Fitting an antibody to the strands of pro-neuregulin-1

The site poses a problem of mixed chemistry: its strands set nonpolar side chains among acidic and basic ones, and a binder must cover the former without leaving the latter buried and unpaired. The target is a pro-neuregulin-1-like protein (membrane-bound isoform) from neognath birds, possibly a single domain of it. The binder is an antibody Fv.

Target sequence: PPKLKEMKNQEAAVGQKLVLRCETTSEYPALRFKWLKNGKEITKKNRPENIKIPKKQKKYSELHIYRATLADAGEYACRVSSKLGNDSTKASVIITDTNESTSKIPASTEGTKTSS

Starting design: VH: DVQLQESGPSLVKPSQTLSLTCSVTGDSITSDFWSWIRKFPGNRLEYMGFVSQKGRTVYNPSLKSRISITRDTSKNQYYLDLNSVTTEDTATYYCANASLVYWGQGTLVTVSA VL: DIVLTQSPATLSVTPGNSVSLSCRASQSINFFLHWYQQKSHESPRLLIKYTSILLSGIPSRFSGSGSGTDFTLSINSVETEDFGMYFCQQDTNFPYTFGGGTKLEIK

The two are predicted to dock like this:
């Protein structure tokens, strides 16, 4: 079955671009990639305007978040599938507002405490 | 090899602050997100919260206003402070990375008068 | 919060027999269900991630299945080192939550 490299957790400021890369350790035939946020699949129908998922490459798929907002915070997962099996990996994404030094609660996190 | 080790007092009086240290070896604490978990008598586990590579924190709402997770990158340590404890905070406390792959051995903290 | 309900609370088994442990979620968690083993005086050990993906070094007698709200950990031909507590855990959204555990003990 295909095997994924671990996606690293990320944090970024509001307005920045983020790229999550879901990449296999080797080339595998006929791979399909699926992206999810907070357990819900990201589809063409529900994808926010600032999120793009370019056409996959042989070993990877990427999820791009342009001009990140606090709503972009959350648990992002990627699942790769083939006839031989599947694998999954996840990254937690934290978005901070650098124009404010106070704590704001991102949509996907409660009880967040701002520290520096 | 990543290793985590909890340290701190085993007995805390009600209304005081429970303070624990997690010492991390084999990796820099700036390379991952790090968490605290506790296990109550009766085997109920609770994910308390985590701290990011840049020091941002995310806390379980059940603990908000009482919990603080901080770190000292020069010592490769991160910390738990839990304020205003009661006997219901008696538990074994574990440090772990946020994805729960690497765990410390756990330390029992009893809250008793 | 997503509640994970594990059953049975205790499962007594003679080594060599096979068992199944259940974890049910209060709402769909897709495939974001992980299984941990915890033996006496040890920390939890991750066995299975994302429902069915066996971690390196975990014996092949362990397997996981399910989706959505109903998940199963199976152990073919239980061995003496398998006795202990088993916890399921979800991470679809924060706060991450655990099931109440199943104690696997010798019959």
């Amino acid at each position: 079955p295909p095997k994924l490299k671990e996606m690293k957790n990320q944090e970024a400021a509001v307005g920045q671009k983020l790229v999550l890369r879901c990449e296999t350790t080797s080339e595998y035939p006929a791979l399909r990639f699926k992206w999810l946020k907070n357990g819900k699949e990201i589809t063409k129908k529900n994808r926010p305007e600032n999120i793009k998922i370019p056409k996959k490459q042989k070993k990877y798929s990427e999820l791009h978040i342009y001009r990140a907002t606090l709503a972009d915070a959350g648990e992002y997962a990627c699942r790769v599938s083939s006839k031989l099996g599947n694998d999954s990996t996840k990254a937690s994404v934290i978005i901070t507002d650098t124009n404010e030094s106070t704590s704001k609660i991102p949509a996907s996190t409660e009880g967040t405490k701002t520290s520096s | 090899d990543v290793q985590l080790q909890e340290s701190g007092p085993s007995l805390v009086k009600p209304s005081q602050t429970l303070s624990l240290t997690c010492s991390v070896t084999g990796d820099s604490i700036t390379s991952d997100f790090w968490s605290w978990i506790r296990k109550f008598p009766g085997n109920r586990l609770e994910y308390m919260g985590f701290v990011s590579q840049k020091g941002r924190t995310v806390y379980n709402p059940s603990l908000k206003s009482r919990i603080s997770i901080t770190r000292d990158t020069s010592k490769n340590q991160y910390y738990l402070d839990l304020n205003s404890v009661t006997t219901e905070d008696t538990a074994t406390y574990y440090c772990a990375n946020a994805s729960l792959v690497y765990w410390g051995q756990g330390t029992l903290v009893t809250v008793s008068a | 919060d997503i509640v994970l309900t594990q059953s049975p609370a205790t499962l007594s088994v003679t080594p060599g027999n096979s068992v199944s442990l259940s974890c049910r979620a209060s709402q769909s968690i897709n495939f974001f269900l992980h299984w941990y083993q915890q033996k006496s005086h040890e920390s939890p050990r991750l066995l299975i991630k994302y429902t069915s993906i066996l971690l390196s070094g975990i014996p092949s007698r362990f397997s996981g299945s399910g989706s959505g709200t109903d998940f199963t950990l199976s152990i073919n031909s239980v061995e003496t080192e398998d006795f202990g507590m088993y916890f399921c855990q979800q991470d679809t959204n924060f706060p991450y939550t655990f099931g109440g555990g199943t104690k696997l003990e010798i019959k």

Numbering is sequential along each chain. All structures and effects here come from comparing computed models, and none is measured. Each trial modifies the template, the best design so far.

Trial 1 changes heavy-chain lysine 54 to isoleucine and light-chain phenylalanine 31 to leucine. The lysine packs on target Glu11 and hydrogen-bonds to it through its own backbone, while the phenylalanine covers target Leu36 and Arg79. Predicted affinity is far lower. No reliable complex emerges, so neither mutation can be singled out.

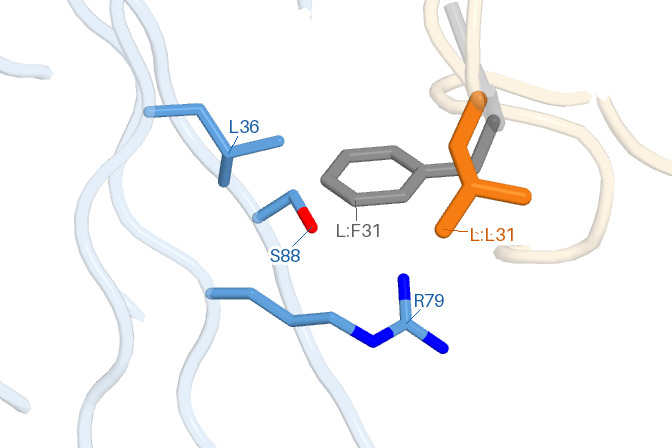
Light-chain phenylalanine 31 to leucine near target Leu36 and Arg79, with the old side chain gray, the new one orange and target residues blue. Dashes in these pictures mark polar contacts in a single prediction; only those that persist from model to model count as bonds in the text.

Trial 2 changes heavy-chain phenylalanine 33 to histidine, replacing a ring that rests on target Asn9, Ser92 and Ile94. This is expected to reduce affinity greatly. The antibody shifts, and histidine keeps only the Asn9 contact. A smaller, more polar ring is probably a poor cover for the isoleucine.

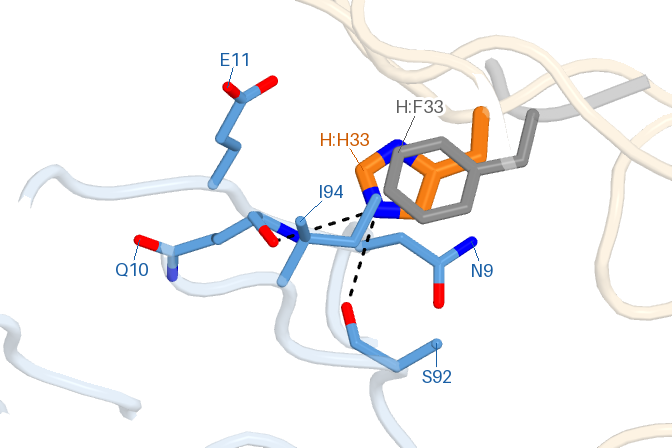
Heavy-chain phenylalanine 33 to histidine near target Asn9, Ser92 and Ile94.

Trial 3 changes heavy-chain serine 31 to asparagine and light-chain phenylalanine 32 to aspartate. The serine has no lasting contact, whereas the phenylalanine packs on target Leu36, Gly39, Ala77 and Lys90. The pair is computed to be highly unfavorable. The complex cannot be modelled with confidence. Putting a charge on a largely nonpolar patch is a plausible cause, though it is not tested alone.

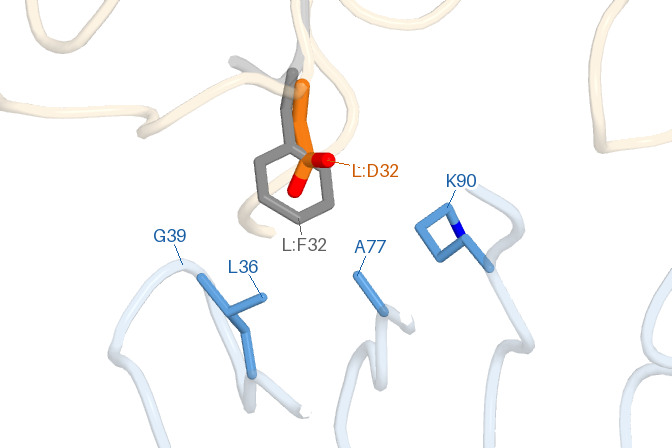
Light-chain phenylalanine 32 to aspartate near target Leu36, Gly39, Ala77 and Lys90.

Trial 4 changes heavy-chain lysine 54 to arginine, beside target Glu11, and light-chain threonine 92 to histidine, where the threonine lies against target Gly39. The design is predicted to bind much more weakly. In the shifted complex, arginine preserves the lysine's contacts, but histidine leaves Gly39 and only grazes the target. The bulky ring may fit badly, although either mutation could contribute.

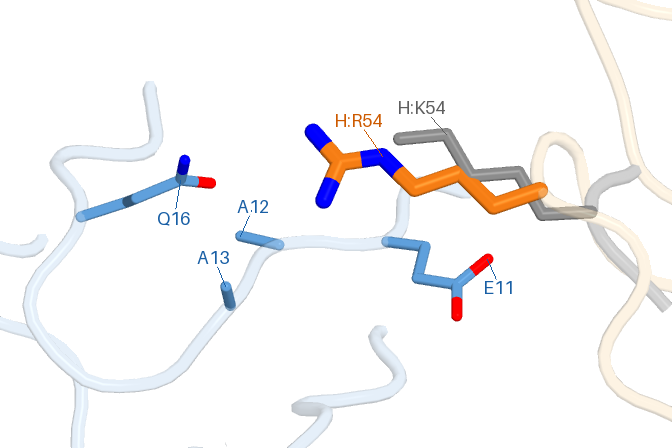
Heavy-chain lysine 54 to arginine near target Glu11 and Gln16.

Trial 5 changes heavy-chain glutamine 53 to lysine and light-chain asparagine 93 to glycine. The glutamine only brushes target Asn9 and Glu11, and the asparagine packs on target Asn38. Together they are expected to enhance affinity, and this design becomes the template. The antibody repositions, with the lysine hydrogen-bonding to the backbone of Asn9 and, through its own backbone, to Glu11. Glycine makes little contact. The new bonds may help, as may a more flexible light-chain loop, but the effects cannot be separated.

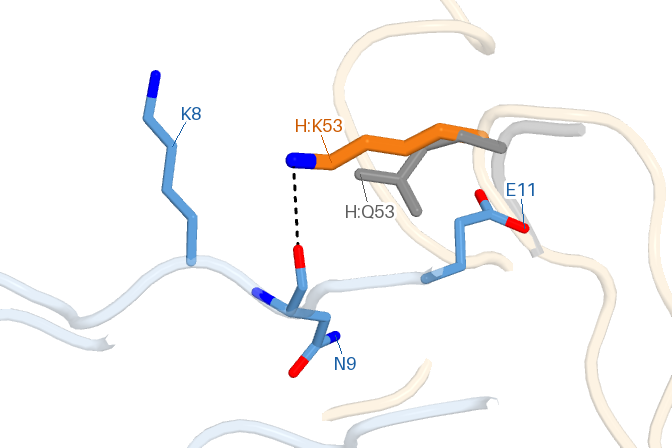
Heavy-chain glutamine 53 to lysine near target Lys8, Asn9 and Glu11.

Trial 6 changes light-chain proline 95 to glutamine, at a position with no consistent target contact. Predicted affinity is higher, and the mutation joins the template. Glutamine merely skims target Ser108, but the complex rearranges. Heavy-chain Asp32 bonds to target Asn9, heavy-chain Phe33 packs on target Ser92, and light-chain Phe94 reaches target Gly74, while some light-chain contacts with target Lys90 and Ser92 disappear. Removing proline's backbone constraint may let the loop settle better.

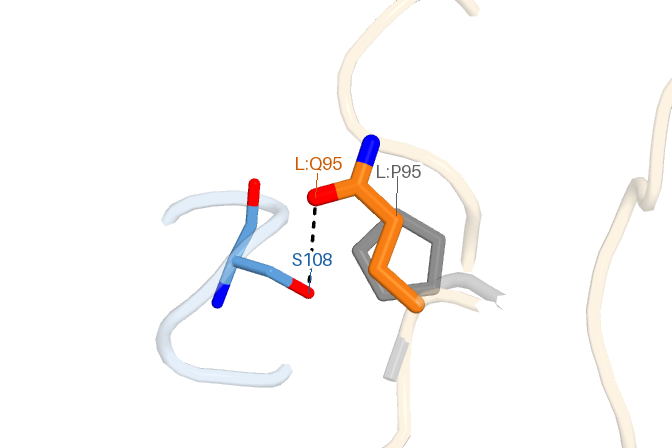
Light-chain proline 95 to glutamine near target Ser108.

Trial 7 changes heavy-chain valine 58 to glycine, removing a side chain that packs on target Pro106. The mutation is predicted to be harmful. Glycine has only glancing contacts with target Thr109 and Thr112, so lost nonpolar packing or a looser backbone probably accounts for the cost.

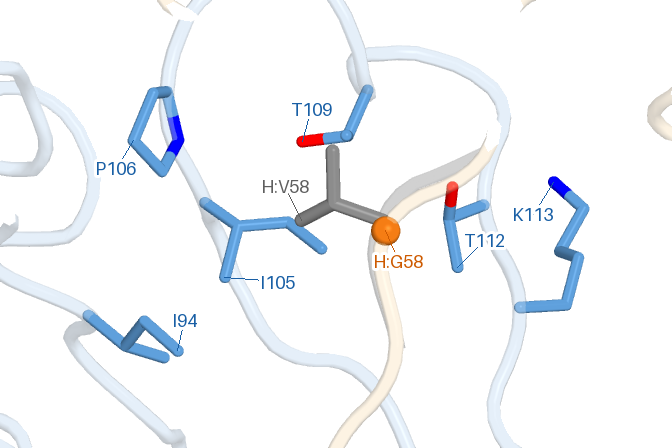
Heavy-chain valine 58 to glycine near target Pro106, Thr109 and Thr112.

Trial 8 changes heavy-chain threonine 57 to isoleucine and light-chain phenylalanine 31 to tyrosine. The threonine lightly touches target Lys104 and Pro106, and the phenylalanine covers target Leu36 and Arg79. The pair is predicted to be harmless but no improvement, so the template stands. Isoleucine pairs its backbone with target Ser103 and Ile105, while tyrosine keeps the ring's contacts and bonds to target Ser88. New hydrogen bonds may only repay the cost of displacing water.

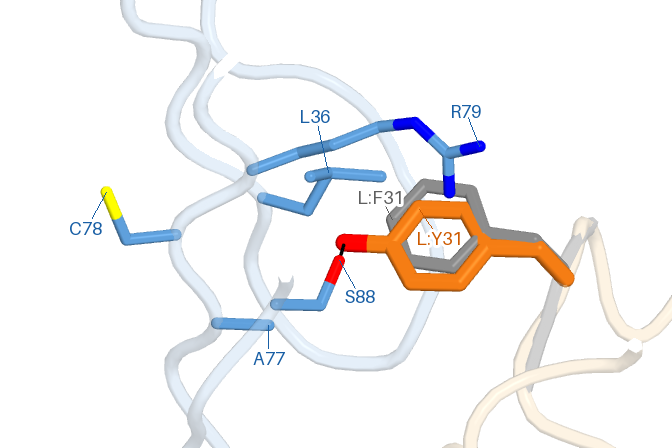
Light-chain phenylalanine 31 to tyrosine near target Leu36, Arg79 and Ser88.

Trial 9 changes light-chain phenylalanine 31 to tryptophan, again over target Leu36 and Arg79, and light-chain tyrosine 50 to asparagine, whose old ring lies on target Ser88 and Thr89. Predicted affinity is much lower. Tryptophan makes the contacts that tyrosine makes in trial 8, but asparagine scarcely reaches Ser88, and the antibody shifts. Losing the ring at position 50 is a likely cause, though tryptophan's bulk may also matter.

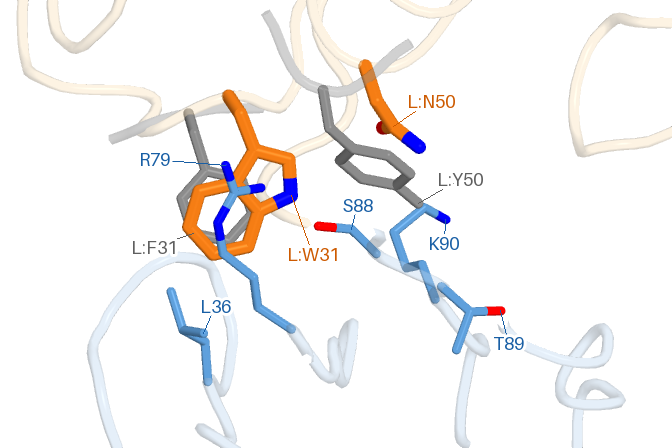
Light-chain phenylalanine 31 to tryptophan and tyrosine 50 to asparagine near target Leu36, Arg79, Ser88 and Thr89.

Trial 10 changes light-chain isoleucine 53 to arginine, where the isoleucine packs on target Asp87 and Ser88. This is computed to be unfavorable. Arginine forms a salt bridge with Asp87, but light-chain Lys49 loses its own bridge to that residue as the complex shifts. The mutation seems to trade one ion pair for another while giving up packing on Ser88.

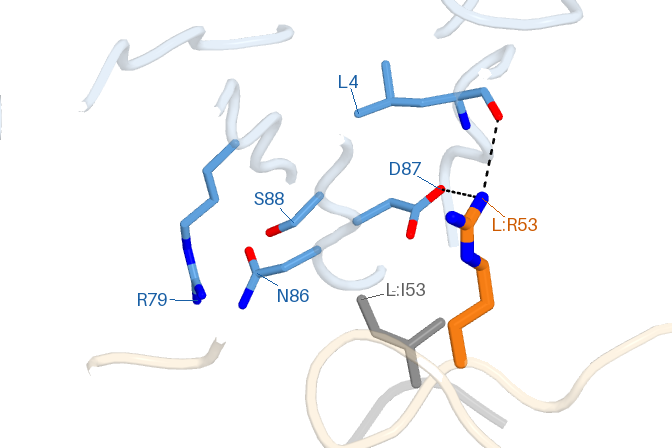
Light-chain isoleucine 53 to arginine near target Leu4, Asp87 and Ser88.

Trial 11 changes light-chain aspartate 91 to lysine, reversing a charge that pairs with target Lys90. The design is predicted to bind far more weakly. The new lysine bridges to target Glu75 instead, and light-chain Tyr96 loses its bonds to both Glu75 and Lys90. One new salt bridge apparently cannot replace that network.

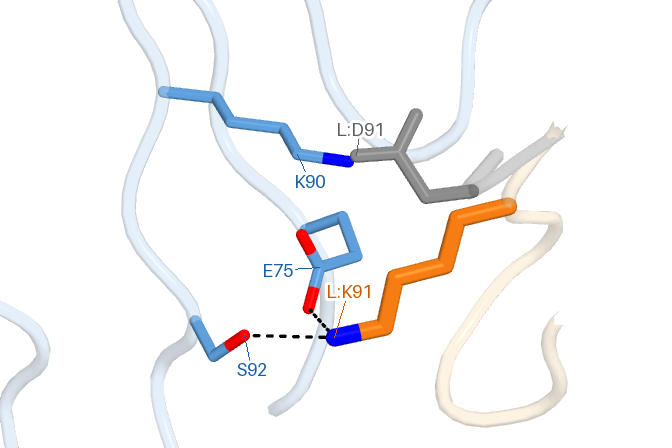
Light-chain aspartate 91 to lysine near target Glu75, Lys90 and Ser92.

Trial 12 changes heavy-chain tyrosine 59 to lysine and light-chain phenylalanine 32 to tyrosine. The old tyrosine grazes target Pro106, and the phenylalanine packs on target Leu36, Gly39 and Ala77. These mutations are expected to reduce affinity. Lysine finds no stable partner, and the new tyrosine bonds to the backbone of target Gly39 and Glu75 but leaves Leu36. That lost packing may matter, though the blame cannot be divided.

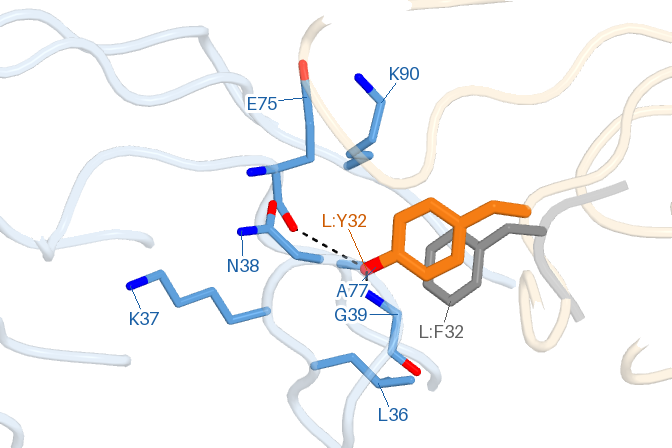
Light-chain phenylalanine 32 to tyrosine near target Leu36, Gly39, Glu75 and Ala77.

Trial 13 changes light-chain threonine 92 to aspartate, against target Gly39. The mutation is predicted to be very harmful. Aspartate hydrogen-bonds to the Gly39 backbone, but that bond probably cannot pay for stripping water from a carboxylate. Together with trial 4, this suggests a spot suited to a small, uncharged side chain.

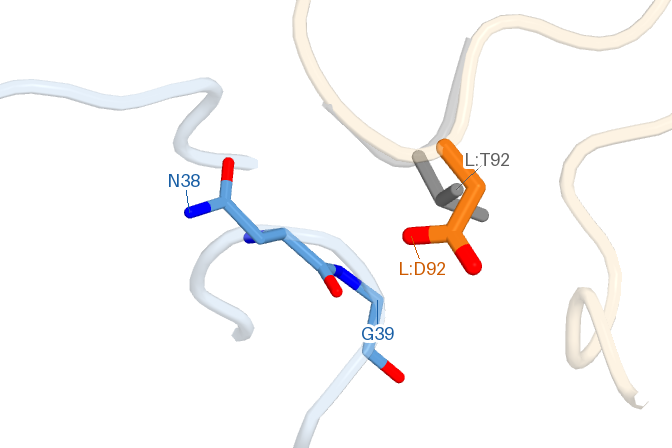
Light-chain threonine 92 to aspartate near target Asn38 and Gly39.

Trial 14 changes light-chain phenylalanine 94 to aspartate, removing a ring that spans target Gly74, Glu75, Ser92 and Ile94. This is computed to be strongly unfavorable. The complex shifts, and aspartate abandons that patch to bond with target Ser116. Lost nonpolar cover and repulsion from Glu75 are both plausible reasons.

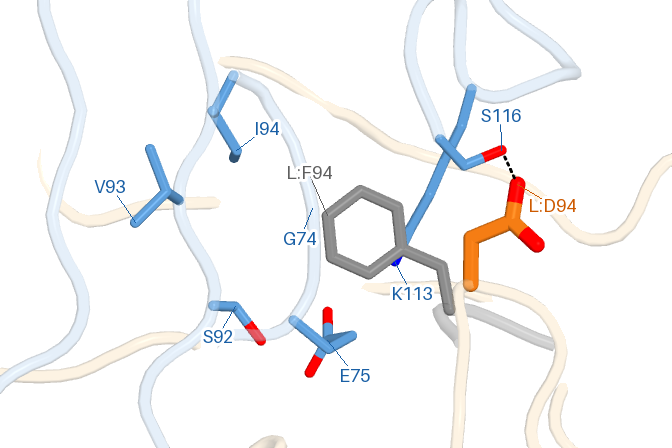
Light-chain phenylalanine 94 to aspartate near target Gly74, Glu75, Ile94 and Ser116.

Trial 15 changes heavy-chain valine 58 to isoleucine, enlarging the side chain on target Pro106. Predicted affinity is essentially unchanged, and the template stays. The antibody shifts, and isoleucine packs on target Ile94 instead. Given the result with glycine, either branched nonpolar side chain seems to serve here.

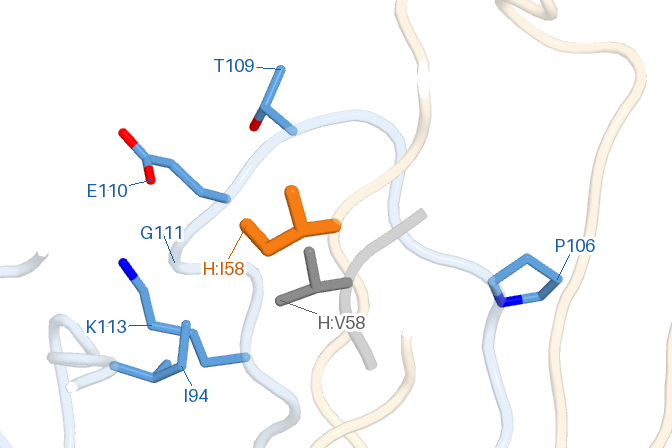
Heavy-chain valine 58 to isoleucine near target Ile94 and Pro106.

The best design is the one from trial 6, carrying heavy-chain Lys53 and light-chain Gly93 and Gln95. Its interface is modelled with confidence, and it is predicted to bind much more tightly than the starting design.

Final design: VH: DVQLQESGPSLVKPSQTLSLTCSVTGDSITSDFWSWIRKFPGNRLEYMGFVSKKGRTVYNPSLKSRISITRDTSKNQYYLDLNSVTTEDTATYYCANASLVYWGQGTLVTVSA VL: DIVLTQSPATLSVTPGNSVSLSCRASQSINFFLHWYQQKSHESPRLLIKYTSILLSGIPSRFSGSGSGTDFTLSINSVETEDFGMYFCQQDTGFQYTFGGGTKLEIK

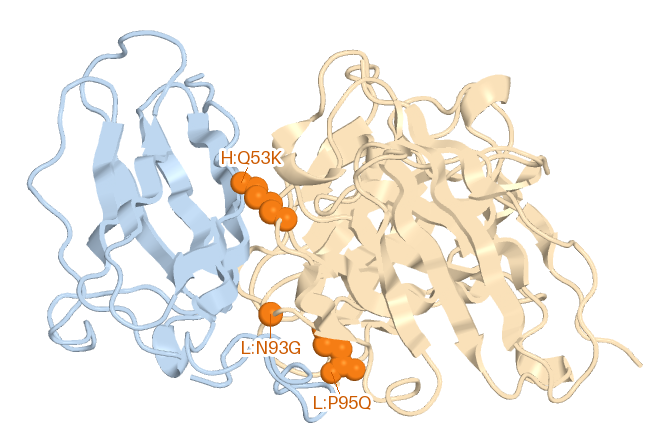
The whole final complex, with the target pale blue, the binder pale orange and side chains that differ from the start as orange spheres.

The predictions favor phenylalanine at heavy-chain 33 and light-chain 94 around target Ile94, and valine or isoleucine at heavy-chain 58. Less certainly, since the evidence comes from paired mutations, they favor rings at light-chain 31, 32 and 50 over target Leu36, Ala77 and Ser88. Light-chain Asp91 and Tyr96 suit target Lys90 and Glu75, light-chain Lys49 and Ile53 suit target Asp87, and compact, neutral light-chain Thr92 suits target Gly39. Heavy-chain residues 52 to 54 supply hydrogen bonds around target Asn9 and Glu11, and the light-chain loop at 93 to 95 appears to benefit from greater freedom. In these models, the changes to avoid are replacing packed rings with polar or charged groups, reversing a paired charge, and giving up established packing for a new hydrogen bond or salt bridge.